# A nanobody against an actinomycete HNH domain-containing protein

The starting design was a nanobody set against an HNH domain-containing protein from Actinomycetes, possibly a single domain of it. All structures and binding effects described here were computed, not measured. Numbering is sequential along each chain and follows no antibody scheme.

Target: MAQLKVESAGKCMYCESFVDDVSYAAVEHVRPKSKFPDQVLEWGNLGIVCTRCNTNKGSYWTDDESLTLINPYQDDVEAHLSFHGPMTMARVGSSRGENTVRKLQFSQRVDLLISRAAQMENLYTLITAWATAEDGSELKELRAEDVRAAIGKGVEYAGVLRAFARRSGFPVTGD

Starting nanobody: EVQLVESGGGVVQPGGSLRLSCVASRITVEDSYIAWYRQTPGNQRDWLATIFGHWYIDYADSVKGRFTVSRDNAKNTVYLQMNSLRPEDTALYYCRDMLSDYWGQGTLVTVSS

Folding the sequences together gives this model.
């Protein structure tokens, strides 16, 4: 449990919300235990998931490779999903992306959108301060460090925040 | 049931301006995720601009600097101010509530030389 929490940065694998109460019930089985009981404890079958994503996913599984949910640990997420501000959307032409957004109800989770927008507002303040600093100044580099810290891979909603920073003209590295 | 009604479309010469309105009912635009799209015949609807919450505004690169989205909470209305219009801006313009996935009926903008 401690190693899985460290490797996931304590975040839901799907929506990137912090999971304060990580338990075996909150551990996502990529292949659901109700349908694949012999794979329950396999490392490749585990991920941290928040209560809402876990409930929405349920025991969903399919043999149709065009309809499998996106697995952020194994798949090229950007081939299937994109961020439009705080909202996760499917890329045009990805049936897996569309199915993932629908099953996890990303378009309908107002509480998630509000939480993401609040983090984006904090980041917007940092980016604005960076953008208005004089090019080449020591102050601009200090403010760039503040932005980089706010979009680290371990922060809540890192995917949304990094996409927003790129959209805002900040030079995001480690794509 | 959410209702969105667009208006303000019309015919304008290149370089001109128009302001489109999207009047909402049964939702509050202040608390909603509202976007503007446009569509030319035979094509998909293209995203143009989004306004969400009290601060989040974003634009497609094709209209950034020429179009401005704004909101009047007292009138429950979202606006699209379109400046420096070009013939390629000719389209049917829609507003969309992203949370309910409801679209308005559209308002036609024609930019002709």
């Amino acid at each position: 449990m401690a190693q899985l929490k460290v490797e996931s940065a304590g975040k839901c694998m799907y929506c990137e919300s912090f999971v304060d109460d990580v338990s075996y019930a909150a551990v996502e089985h990529v292949r659901p235990k109700s349908k694949f009981p012999d794979q329950v404890l396999e490392w490749g079958n585990l991920g941290i998931v928040c209560t809402r994503c876990n409930t929405n996913k349920g025991s969903y599984w399919t043999d149709d490779e065009s309809l499998t949910l996106i697995n952020p640990y194994q798949d090229d997420v950007e081939a299937h999903l994109s961020f439009h501000g705080p909202m996760t959307m499917a890329r045009v032409g990805s049936s897996r992306g569309e199915n993932t957004v629908r099953k996890l109800q990303f378009s309908q989770r107002v509480d998630l959108l509000i939480s993401r927008a609040a983090q984006m507002e904090n980041l917007y303040t940092l980016i604005t301060a960076w953008a208005t600093a004089e090019d080449g100044s020591e102050l601009k580099e200090l403010r760039a460090e503040d932005v980089r810290a706010a979009i680290g891979k371990g922060v809540e909603y890192a995917g949304v925040l990094r996409a927003f920073a790129r959209r805002s003209g900040f030079p995001v590295t480690g794509d | 049931e959410v209702q969105l009604v667009e208006s303000g479309g019309g015919v304008v010469q290149p370089g001109g301006s128009l302001r489109l309105s999207c009047v909402a009912s049964r939702i509050t635009v202040e608390d909603s995720y509202i976007a503007w799209y446009r569509q030319t015949p035979g094509n998909q609807r293209d995203w143009l601009a989004t306004i969400f919450g009290h601060w989040y505004i974003d634009y497609a690169d094709s209209v950034k600097g020429r179009f401005t989205v704004s909101r009047d909470n007292a009138k429950n209305t979202v606006y699209l101010q379109m400046n420096s219009l070009r013939p390629e801006d000719t389209a049917l313009y829609y507003c969309r509530d992203m949370l309910s996935d409801y679209w308005g009926q559209g308002t036609l903008v024609t930019v002709s030389s």

CDR2 supplied most of the interface. Its Phe52, His54, Trp55 and Tyr56 lay against the target's Gly85–Pro86 loop and helical surface, while Asp58 and framework Asp61 formed salt bridges with target Arg167. Tyr33 of CDR1 hydrogen-bonded to the backbone of target His84. In CDR3, Met98 met target Met87 and Met89, and Leu99 met target Val110.

## Contacts across the three CDRs

Summary for lysine in place of Asp58: a large predicted setback. The aspartate had paired with target Arg167, and the mutant could not be placed reliably, plausibly because two positive charges now faced each other.

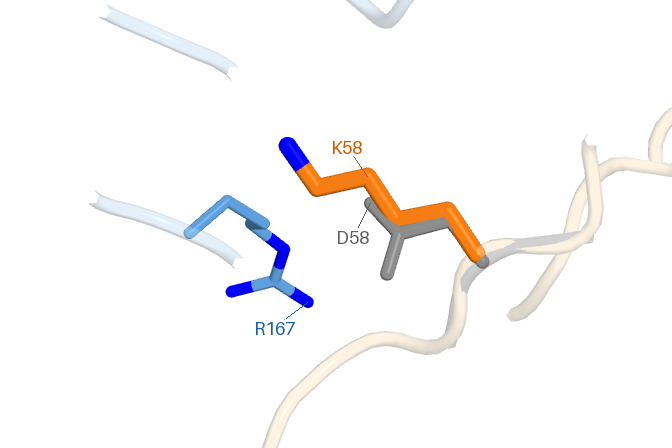
Lysine in place of Asp58, overlaid on the earlier pose by target Arg167, with the old side chain gray, the new orange and the target blue. Only one of the repeated predictions is pictured each time, with dashes for its possible hydrogen bonds; a bond that most other predictions lack is treated as absent in the text.

Against the incumbent, valine in place of Leu99 won by a wide margin on predicted binding and was carried forward. Valine kept the contact with target Val110 and added Gln108, suggesting that a shorter, β-branched side chain fitted this edge better.

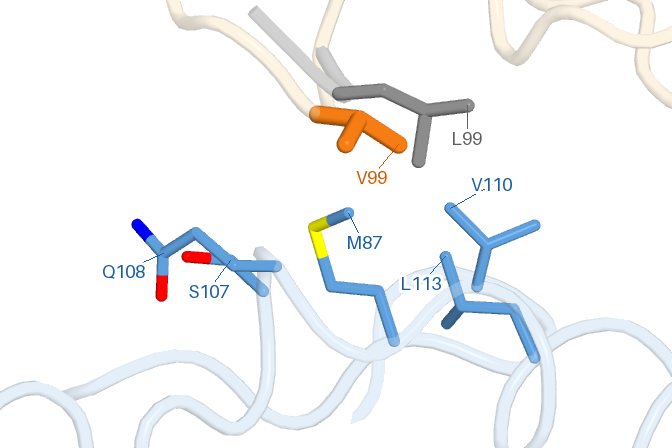
Valine in place of Leu99, near target Gln108 and Val110.

The predicted affinity conferred by leucine in place of Tyr33 trailed that of the incumbent. Leucine still touched target Pro86 and Met87, but its side chain could not hydrogen-bond to the His84 backbone, and binder Val99 lost target Val110. These losses apparently outweighed new packing by other binder residues against His84 and Arg167.

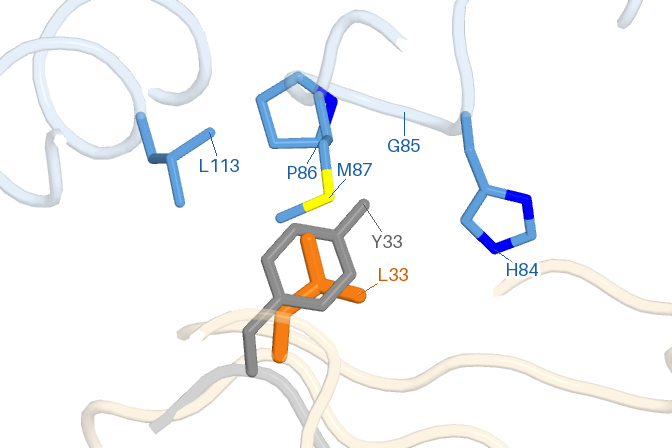
Leucine in place of Tyr33, near target His84, Pro86 and Met87.

The mutant with serine in place of Asp58 and leucine in place of Val99 behaved, in the prediction, as a severely compromised binder. No dependable pose emerged. Restoring leucine undid the earlier gain, but the starting design had docked with that leucine, so the missing salt bridge to target Arg167 probably cost the pose.

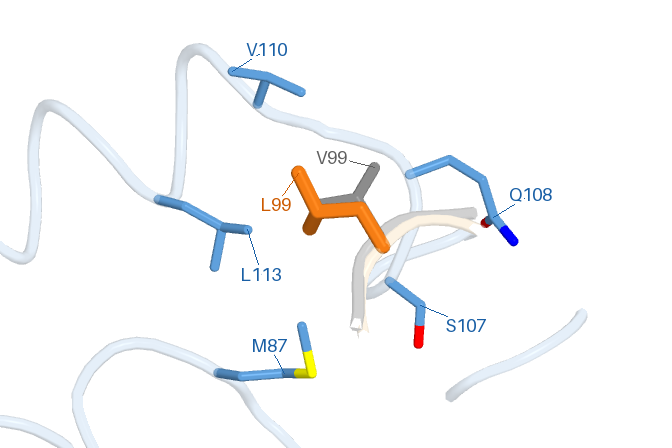
Leucine in place of Val99, near target Gln108 and Val110.

## CDR2 and the helical face

Bottom line on serine in place of Trp55 and threonine in place of Tyr56: improved predicted binding, and a new incumbent. Trp55 had covered target Met120, Glu121, Tyr124 and Phe164, and both aromatics had hydrogen-bonded to the target backbone. Ser55 made no lasting contact, but the nanobody shifted, and Thr56 took over Tyr124 and Phe164. Binder Tyr33 left target His84 for Ile114 and Ala117, while framework Tyr37 gained a hydrogen bond to His84. Removing bulk may have allowed better seating, although neither mutation could be credited alone.

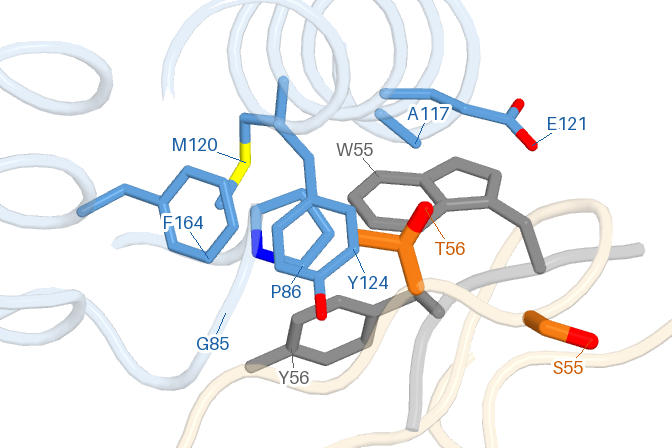
Serine and threonine in place of Trp55 and Tyr56, near target Met120, Tyr124 and Phe164.

Summary for tyrosine in place of Thr56 and glutamate in place of Asp58: a major computed setback. Thr56 had rested on target Tyr124 and Phe164, and Asp58 had linked the Gly85 backbone and Arg167. The mutant had no credible placement. Charge was conserved, so added size at either position was a possible cause.

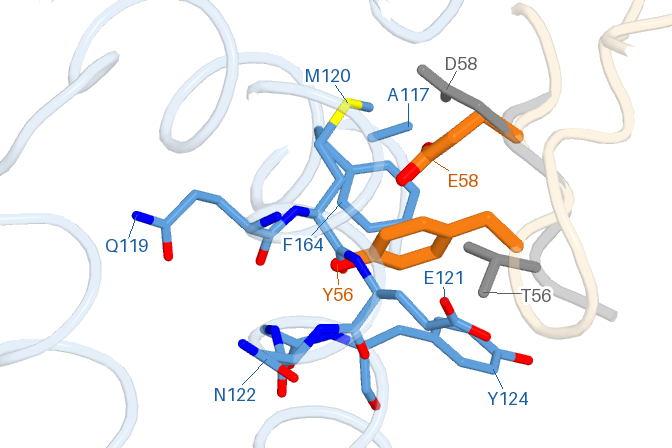
Tyrosine and glutamate in place of Thr56 and Asp58, overlaid on the earlier pose by target Met120, Tyr124 and Phe164.

Against the incumbent, phenylalanine in place of His54 roughly tied on predicted binding and was not kept. The hydrogen bond to target Glu121 came from the binder's backbone and survived, which presumably made the choice of ring unimportant.

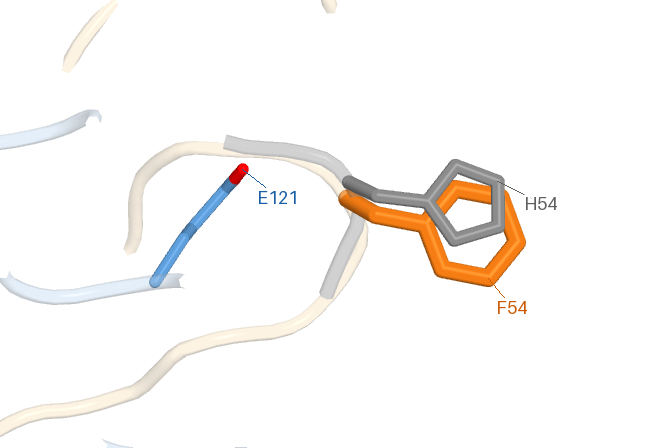
Phenylalanine in place of His54, beside target Glu121.

The expected affinity conferred by isoleucine in place of Asp58 fell far below the incumbent's. No convincing pose remained, probably because a hydrocarbon side chain could replace neither the salt bridge to target Arg167 nor the hydrogen bond to Gly85.

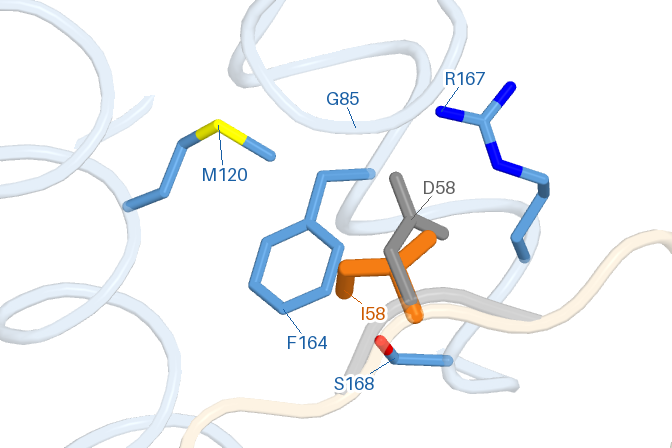
Isoleucine in place of Asp58, overlaid on the earlier pose by target Gly85, Phe164 and Arg167.

The mutant with proline in place of Thr56 was modelled as a compromised binder. Proline kept target Tyr124 but exchanged Phe164 for Glu121. Losing that aromatic neighbour, or constraining the binder's backbone, could have been responsible.

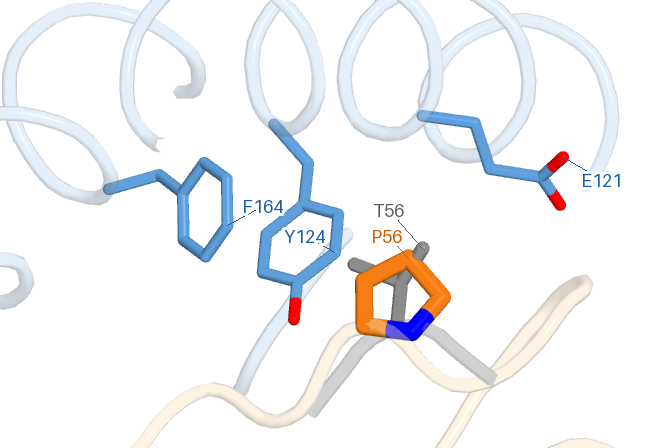
Proline in place of Thr56, near target Glu121, Tyr124 and Phe164.

## The nonpolar patches and their margins

Bottom line on aspartate in place of Tyr33: much poorer predicted binding. The ring had lain on target Leu113, Ile114 and Ala117, and the mutant's placement was uncertain. A carboxylate would likely pay heavily for shedding water against this nonpolar patch.

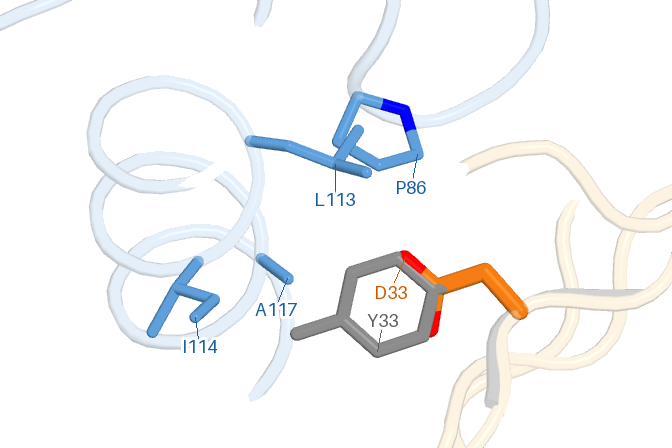
Aspartate in place of Tyr33, overlaid on the earlier pose by target Leu113, Ile114 and Ala117.

Summary for asparagine in place of Thr56 and phenylalanine in place of Val99: a steep predicted setback. The old residues had touched target Tyr124 and Phe164, and Val110, respectively; the mutant had no reliable pose. A more polar group against the aromatics, a bulky ring by Val110, or both might have been at fault.

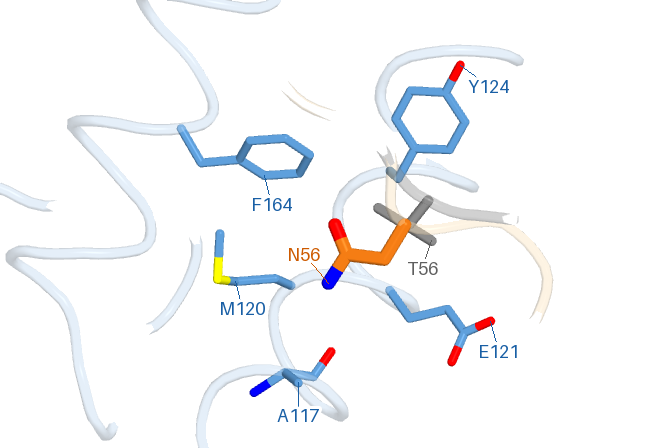
Asparagine in place of Thr56, overlaid on the earlier pose by target Tyr124 and Phe164.

Against the incumbent, tyrosine in place of Gly53 with tryptophan in place of Ile57 lost heavily on computed binding. Tyr53, like the glycine, only grazed target Glu121. Trp57 reached target Tyr124, where isoleucine had merely brushed Phe164. However, binder His54 lost its backbone hydrogen bond to Glu121, and binder Tyr37 its packing against His84, suggesting that the added bulk disturbed the seating.

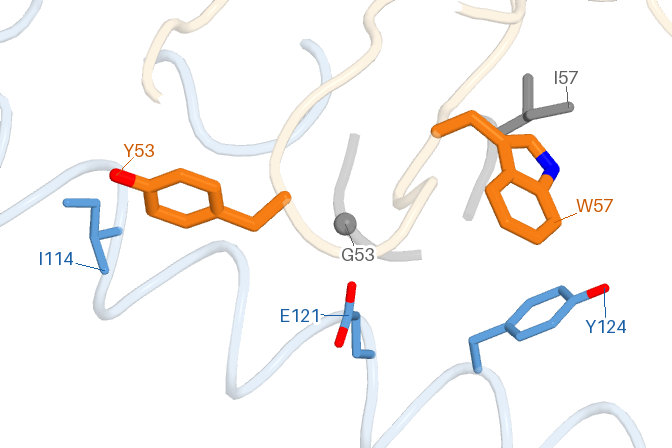
Tyrosine and tryptophan in place of Gly53 and Ile57, near target Ile114, Glu121 and Tyr124.

The predicted affinity conferred by glutamine in place of Tyr59 about equalled that of the incumbent, which stayed. Both residues only skimmed target Arg167, and a new contact between binder Asp58 and target Met120 brought no evident benefit.

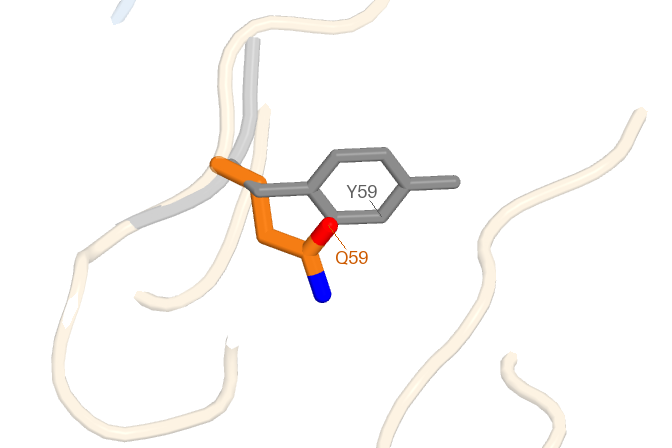
Glutamine in place of Tyr59, with no target residue close enough to draw.

## CDR3 and CDR1 around the target's loop

The mutant with leucine in place of Met98 was predicted to be a badly compromised binder. Methionine had rested against target Met87, whereas leucine yielded no trustworthy pose. The contacts did not explain so large an effect, though a flexible, unbranched chain may have mattered.

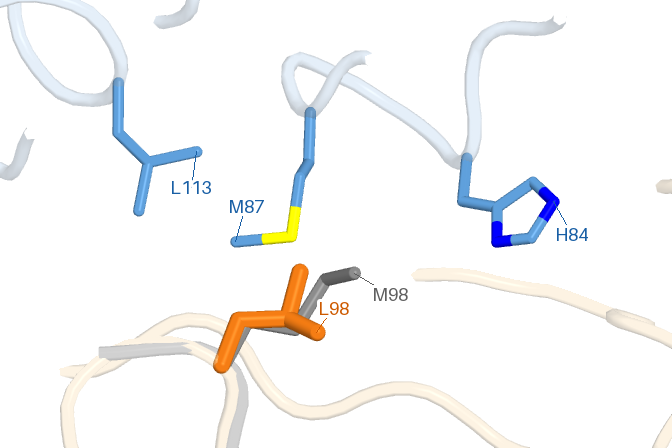
Leucine in place of Met98, overlaid on the earlier pose by target His84, Met87 and Leu113.

Bottom line on glutamate in place of Tyr33: far poorer expected binding. As with aspartate, the mutant could not be positioned with confidence. An extra methylene apparently did not make a charge acceptable against target Leu113, Ile114 and Ala117.

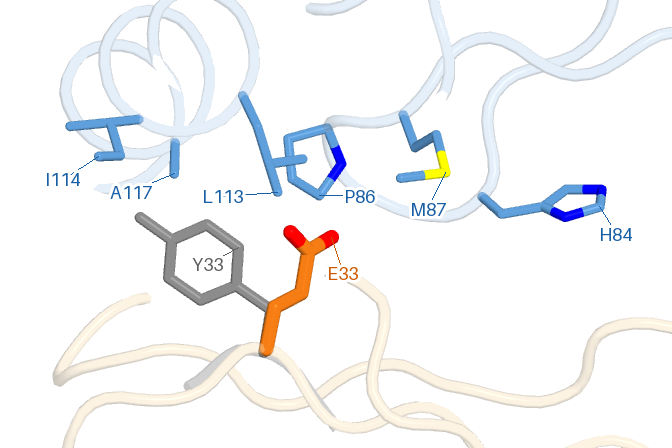
Glutamate in place of Tyr33, overlaid on the earlier pose by target Leu113, Ile114 and Ala117.

Summary for leucine in place of Tyr33, now in the shifted pose: a predicted improvement, and a new incumbent. Leucine retained target Leu113 and traded Ile114 and Ala117 for Pro86, which binder Phe52 released. The same mutation had been unfavorable when Tyr33 hydrogen-bonded to target His84. With that bond already gone, a compact nonpolar side chain seemingly suited the site better.

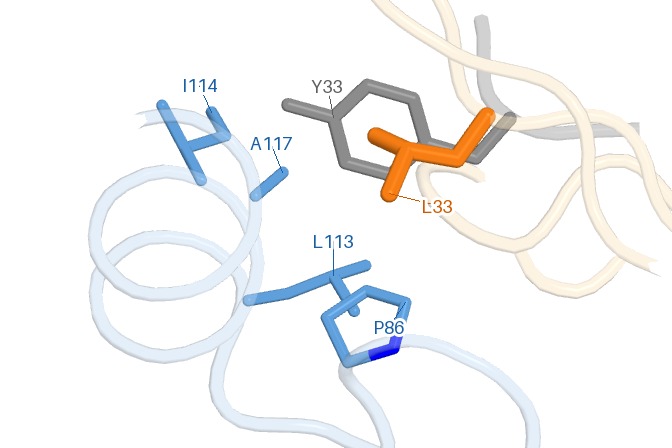
Leucine in place of Tyr33, near target Pro86, Leu113, Ile114 and Ala117.

## The assembled interface

The best design overall: EVQLVESGGGVVQPGGSLRLSCVASRITVEDSLIAWYRQTPGNQRDWLATIFGHSTIDYADSVKGRFTVSRDNAKNTVYLQMNSLRPEDTALYYCRDMVSDYWGQGTLVTVSS

It carried Leu33, Ser55, Thr56 and Val99. Its interface was modelled with confidence, and its predicted binding far exceeded that of the starting design.

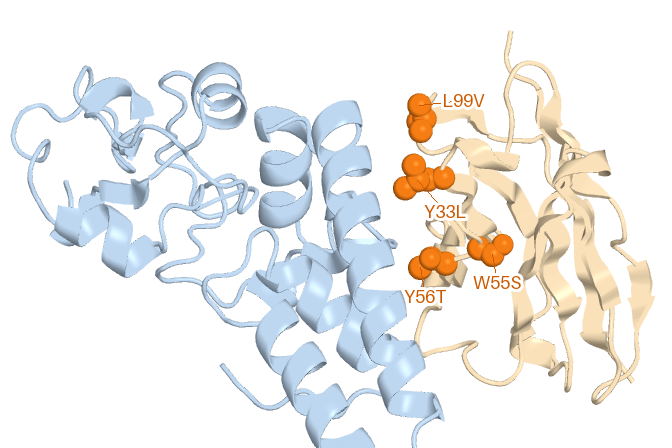
The final complex, with the target pale blue, the binder pale orange and the side chains that differ from the start as orange spheres.

For this target, the predictions favored aspartate at binder position 58, paired with target Arg167; every mutant that replaced it fared far worse. They favored nonpolar packing elsewhere: leucine at 33 against target Pro86 and Leu113 in the shifted pose, methionine at 98 against His84 and Met87, and valine at 99 against Val110. Threonine at 56, introduced with serine at 55, suited target Tyr124 and Phe164. Binder Phe52 and framework residues including Tyr37, Trp47 and Asp61 also made contacts but were never varied, while positions 54 and 59 each tolerated the one substitution tried. The predictions disfavored acidic residues at 33, proline at 56, leucine at 98 or 99, and combined bulk at 53 and 57.